Designing a minibinder against a MerR family regulator

The target is a MerR family transcriptional regulator from Actinomycetes, or possibly one domain of it.

Target sequence: MRIGELSRITGASVRSLRYYEEQGLLRPVRRPSGYREYRAEDAATVRGIRLLLGAGLGTATIGELLPCMTDDGEVLAPACSAMVTDLHRERARLTEAAEELLAARDRLDAIIEATPRLDPAGPADPAECAAAAEAAR

The binder is a helical miniprotein of 73 residues, which starts as: NAEETVAHLFELGGQIMSEVIQNPERIEAYAAEAQDFILLIRNESPPEQKDPKRREALRMFAAGLAEAERRLQ

Co-folded model of the target and the binder:
């Protein structure tokens, strides 16, 4: 298939697909006419790249991981045991980032819960609350 | 290396912005592509190299897209 069809079925832009080729993540066949020809498995590769990018991995790490993966995203554990340490490191990084996001959410929740307490004599009438908030600006 | 990779990604981002300015009617297509490149830049930047200049460049890139969207309205 041509790059335009690969772009359409994977959701990756043509510029992204060319960048993945530059990084060695895609290796299309050059036709005699000079255009790039992609195989059906290249669509699975692009989907894998985008999945791993969404997990926060850089293209160098993705390039090391892709040869260890099957078309359905399984890791070939015996052939790729050296990558297990890198995967654990990335998992730990994601766990830390998730904890930071949850802490930020908890801080926001505390602010929201404290809003009625900033006006302990505040009215129960929604219209009166809206007027007070407008005046406090 | 990571610095060269990130510099290349910003150059590609600059091409996206130039094309948006020249073709504002296609802003939705360019916005989706720009989001792809923002993700690439973020992931290629090492944590210890969260350089304020790179964050500022990403912010300016996103602001340029928002301005282009406003011009279409």
């Amino acid at each position: 298939m041509r790059i335009g069809e690969l772009s359409r079925i994977t959701g990756a832009s043509v510029r992204s697909l060319r960048y993945y080729e530059e990084q060695g993540l895609l290796r299309p066949v050059r036709r005699p006419s000079g255009y790039r020809e992609y195989r059906a498995e290249d669509a699975a590769t692009v989907r894998g790249i985008r999945l791993l990018l969404g997990a926060g991995l850089g293209t160098a790490t993705i390039g090391e991981l892709l040869p260890c993966m099957t078309d359905d995203g399984e890791v070939l554990a015996p052939a790729c045991s050296a990558m297990v340490t890198d995967l654990h490191r990335e998992r730990a990084r994601l766990t830390e980032a998730a904890e930071e996001l949850l802490a930020a959410r908890d801080r926001l929740d505390a602010i929201i819960e404290a809003t009625p307490r900033l006006d302990p004599a505040g009215p129960a009438d929604p219209a009166e609350c809206a007027a007070a908030a407008e005046a406090a600006r | 290396n990571a610095e060269e990779t990130v510099a290349h990604l910003f150059e590609l981002g600059g091409q996206i912005m130039s094309e948006v300015i020249q073709n504002p009617e296609r802003i939705e297509a360019y916005a989706a592509e720009a989001q792809d490149f923002i993700l690439l830049i973020r992931n290629e930047s090492p944590p210890e190299q969260k350089d304020p200049k790179r964050r500022e460049a990403l912010r300016m890139f996103a602001a340029g897209l928002a301005e282009a969207e406003r011009r279409l309205q």

The site on the target comprises the helical residues R15, S16, Y19, E22, R50, L53, G54, T59 and R93, and the loop residues S13, G56, L57 and G58. All structures and binding effects described here are computed, not measured. The starting design, which the model cannot place reliably on the target, is the first incumbent. Each mutant is made from the incumbent and replaces it only by ranking higher.

1. V20M alters helix 1 of the binder, where the valine has no assignable contacts for lack of a reliable pose. The mutant ranks higher and becomes the incumbent. M20 makes no lasting contact with the target, so the contacts do not explain the gain.

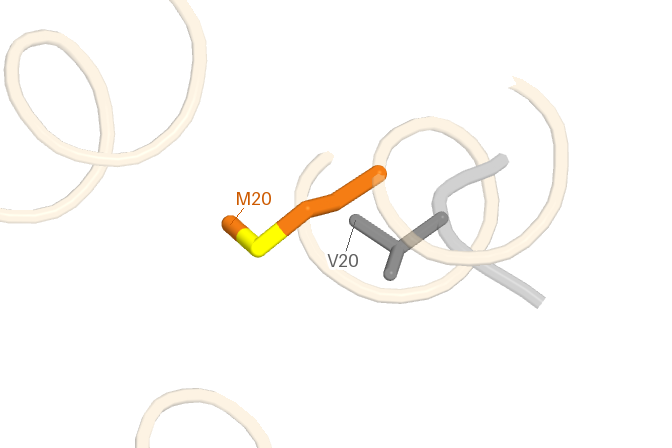
V20M, with no target residue near enough to draw; close-ups show the old side chain in gray, the new in orange and target residues in blue. Dashes in these pictures mark polar contacts in a single prediction; the text follows the consensus of the predictions, so the two can differ.

2. L12M/E33Q changes two neighbors of target R15: L12 lies against it, while E33, in helix 2, forms a salt bridge with it and a hydrogen bond to target S13. Predicted binding is much weaker, and the binder loses its defined position. Removing the charge that pairs with the arginine is a plausible cause, although L12M may contribute.

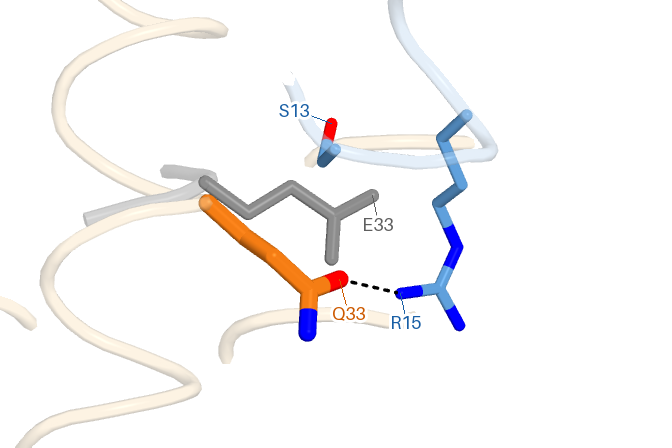
E33Q beside target S13 and R15.

3. L40A shortens a helix 2 leucine that rests on target Y19 and L53. Predicted affinity decreases, and the placement becomes uncertain. Alanine is probably too small to fill the hydrophobic space between these two side chains.

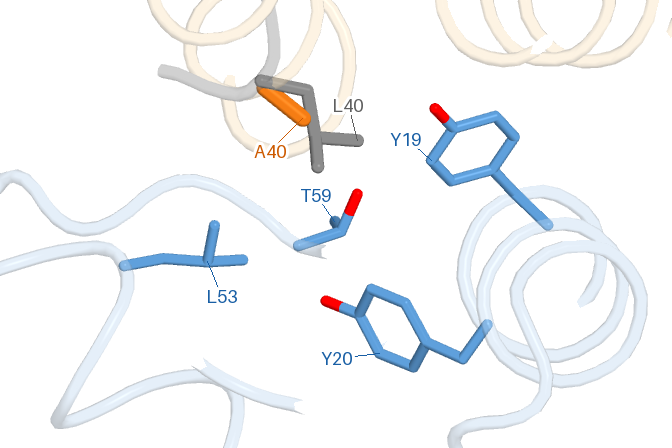
L40A overlaid on the earlier pose, with target Y19, Y20, L53 and T59.

4. H8S/N43A replaces two hydrogen-bonding residues. H8 bonds to target E22 and leans on Y19, while N43 bonds to the backbone of target L53 and L57 and touches G56 and L57. By the model, this mutant is far less likely to bind. No dependable complex emerges, perhaps because serine cannot reach as far as histidine, or because alanine has no polar group in its side chain.

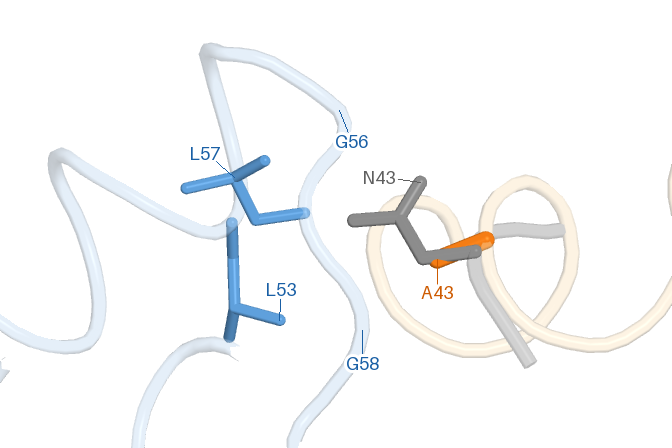
N43A overlaid on the earlier pose, with target L53, G56, L57 and G58.

5. F37Y/L40A adds a hydroxyl to the ring lying against target R15 and S16, and again trims the leucine on target Y19 and L53. The pair ranks far lower, with no settled pose. Since L40A alone costs less, the hydroxyl may be an added liability, through crowding or burial of a polar group.

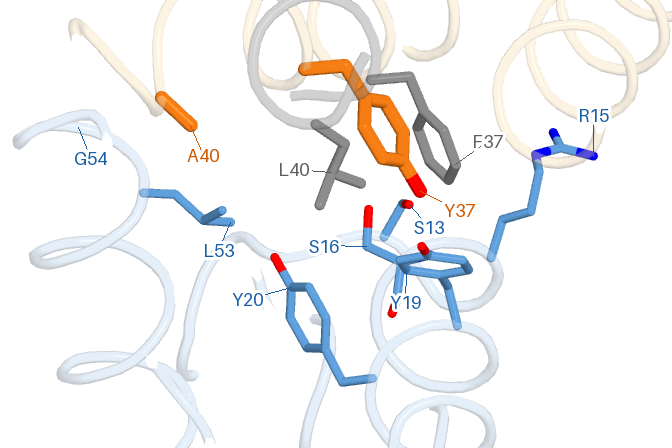
F37Y/L40A overlaid on the earlier pose, with target residues including R15, S16, Y19 and L53.

6. L9M/E33R/R42L changes a leucine touching target Y19, the glutamate engaging target S13 and R15, and an arginine with no regular partner. Predicted affinity decreases sharply, and the model cannot place the binder with confidence. E33R would set a positive charge against target R15, a likely source of repulsion, though its effect is not isolated.

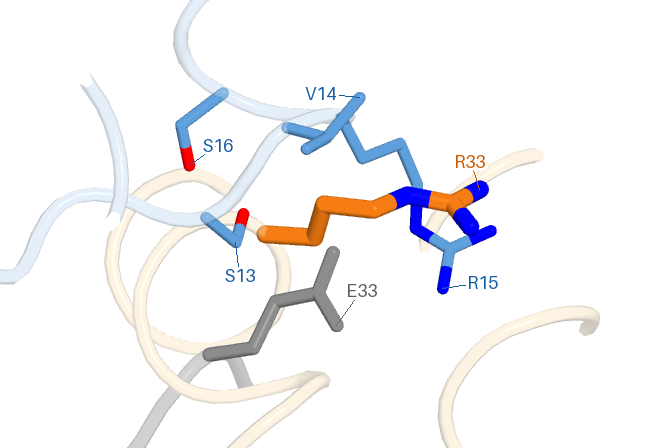
E33R overlaid on the earlier pose, with target S13, V14, R15 and S16.

7. L9N/Y30E replaces the leucine on target Y19 and a tyrosine that only grazes target R15. The result is much weaker predicted binding and an unresolved pose. A polar amide may cover the target's aromatic ring poorly, or losing Y30 may disturb the binder's own packing.

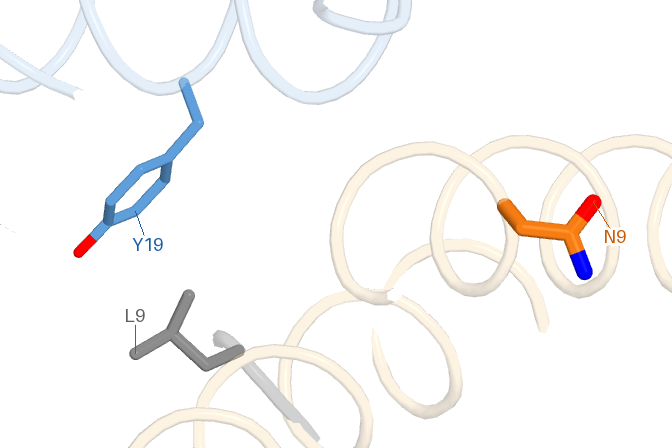
L9N overlaid on the earlier pose, with target Y19.

8. R42Y/F61H alters residues in helices 2 and 3, neither in consistent contact with the target. Predicted binding is stronger, and both mutations pass into the incumbent. The new side chains also lack steady contacts, but binder L39 now meets target L53, and binder K50 forms a salt bridge with target E90 while approaching the like-charged R93. The benefit may therefore be indirect, through a shift in how the helices sit.

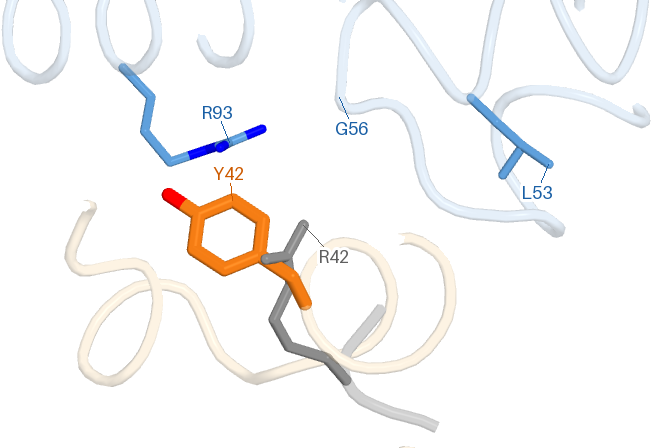
R42Y with target L53, G56 and R93.

9. L12F/E33V/K50W changes the leucine on target R15, the glutamate at target S13 and R15, and the lysine beside target E90 and R93. This mutant ranks far below the incumbent and has no trustworthy pose. Two salt bridges become impossible and a bulkier group faces target R15, any of which could account for the loss.

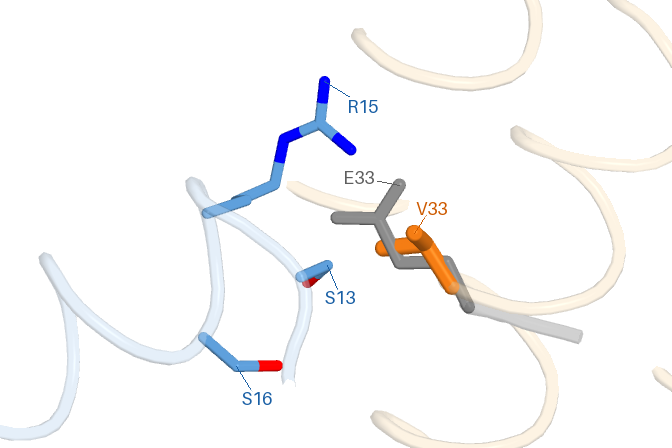
E33V overlaid on the earlier pose, with target S13, R15 and S16.

10. L9I/L12V/E44G replaces the leucines on target Y19 and R15, along with a glutamate that lies against target G58 and T59 and hydrogen-bonds to the backbone and side chain of T59. The model finds binding far less likely and offers no clear arrangement. Glycine cannot keep those bonds, and all three new residues favor helices less than the old ones, so both fold and interface may suffer.

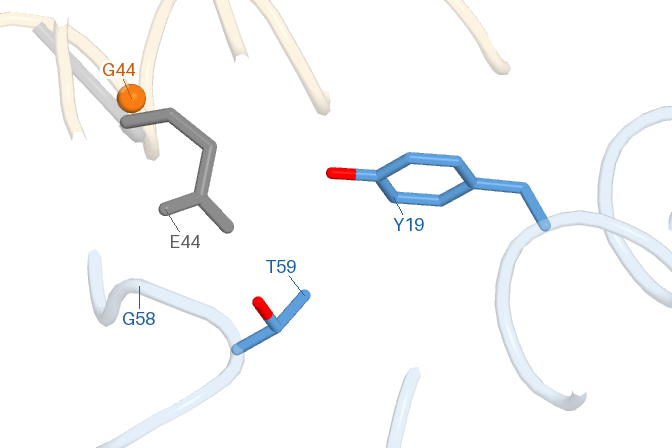
E44G overlaid on the earlier pose, with target Y19, G58 and T59.

11. Q15E/S18D/P52R changes a glutamine that brushes target R15, a serine without a stable target contact, and a proline resting on target A97. Predicted affinity increases, and all three mutations are carried forward. Binder E15 forms a salt bridge with target R15, whereas D18 and R52 find no steady partner and K50 loses its bridge to target E90. The new charge pair is the likeliest explanation, although Q15E is not tested alone.

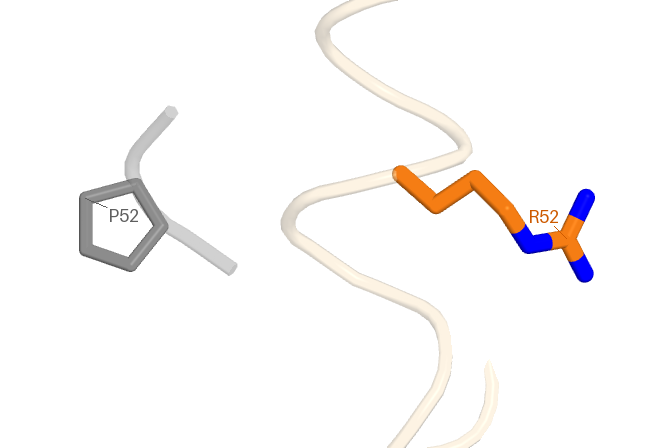
P52R, with the old binder overlaid on the new pose and no target residue near enough to draw.

12. E15D/E33R/L40G alters two glutamates paired with target R15 and the leucine spanning target Y19 and L53. Predicted binding is far weaker, with no convincing complex. The charge reversal and the lost hydrophobic side chain echo mutants 6 and 3, and the shorter aspartate may also reach the arginine less well.

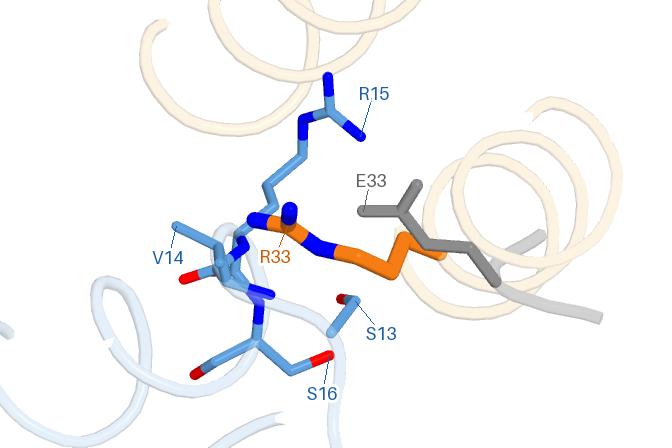
E33R overlaid on the earlier pose, near target S13, V14, R15 and S16.

13. L9W/L40V/E44T changes both leucines that touch target Y19, plus the glutamate bonded to target T59. The mutant ranks much lower, and its position on the target is uncertain. Tryptophan may crowd the tyrosine, while valine and threonine may fall short of their partners.

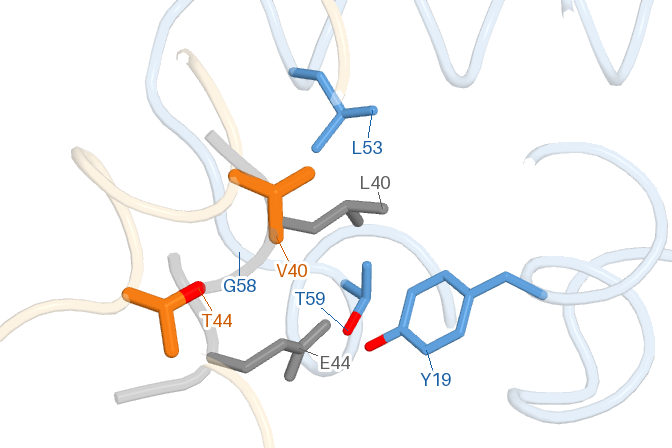
L40V/E44T with target Y19, L53, G58 and T59.

14. L9V/E15I/E44N replaces side chains that contact target Y19, R15 and T59, respectively. A large decrease in predicted affinity follows, and no reliable pose remains. Isoleucine cannot form the salt bridge, and the other two mutations shorten contacting side chains, so several losses may add up.

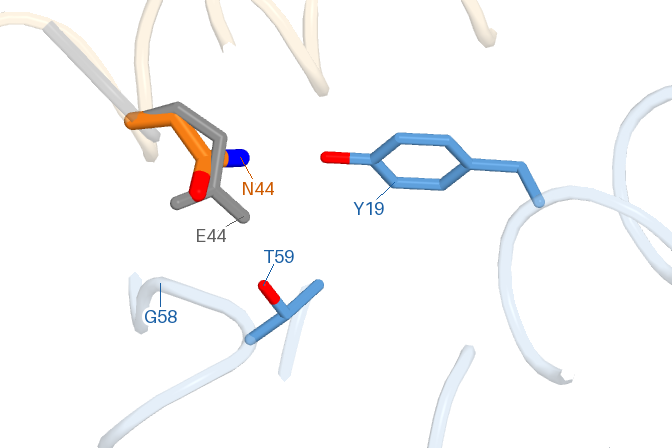
E44N overlaid on the earlier pose, with target Y19, G58 and T59.

15. N43L/R55D replaces the asparagine bonded to the backbone of target L53 and L57, and a helix 3 arginine with no persistent target contact. Predicted binding is essentially unchanged, so the incumbent stays. Binder L43 rests against target L53 and G56, while binder E44 loses its contact with target G58. Nonpolar packing may make up for the missing hydrogen bonds, which suggests that mutant 4 suffers from H8S or from the small size of alanine.

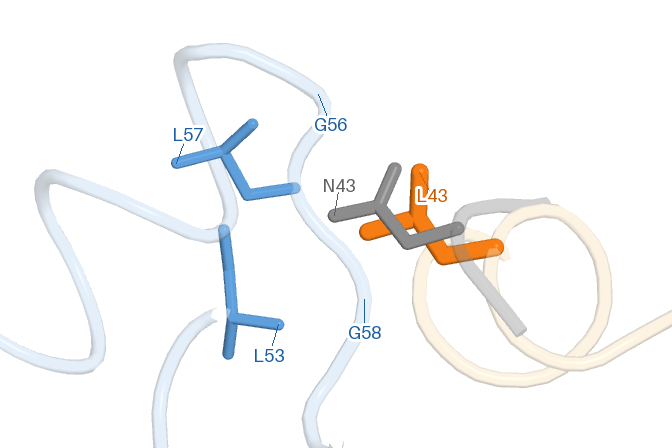
N43L with target L53, G56, L57 and G58.

16. D36P replaces a helix 2 aspartate that forms a salt bridge with target R50. By the model, the mutant is much less likely to bind, and it adopts no well-defined pose. Proline both removes the charge and tends to distort a helix, and either effect could be responsible.

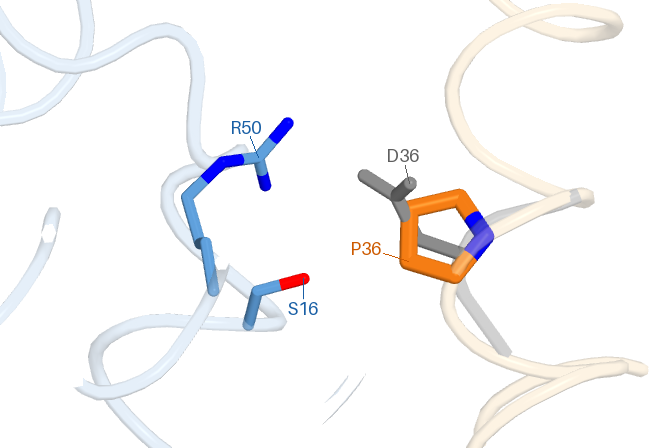
D36P overlaid on the earlier pose, with target S16 and R50.

The best design is mutant 11, which carries Q15E/S18D/V20M/R42Y/P52R/F61H. It ranks far higher than the starting design, and its interface is predicted with confidence.

Final sequence: NAEETVAHLFELGGEIMDEMIQNPERIEAYAAEAQDFILLIYNESPPEQKDRKRREALRMHAAGLAEAERRLQ

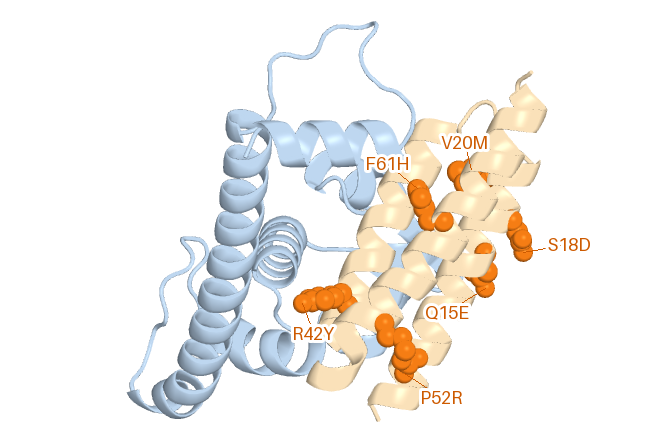
The final complex, with the target in pale blue, the binder in pale orange and the side chains that differ from the start as orange spheres.

The predictions favor a binder whose first two helices surround target R15 with acidic and nonpolar groups. Binder E15, E19 and E33 form salt bridges with this arginine, while L12, I16 and F37 lie against it. A further acid, binder D36, pairs with target R50. Target Y19 and L53 appear to call for leucine-sized hydrophobic residues, supplied by binder L9, L39 and L40, with the most direct evidence at L40.

Polar contacts complete the modelled interface: binder H8 bonds to target E22, binder E33 to target S13, and binder E44 to target T59. Binder position 43 seems to accept either a hydrogen-bonding asparagine or a leucine. Positions without direct contacts also deserve attention, as V20M shows.

The predictions disfavor shrinking binder L40 or placing proline at position 36. They also disfavor every mutant that changes binder L9, L12, E33 or E44, although these positions are altered only in combinations, so their individual importance remains an inference.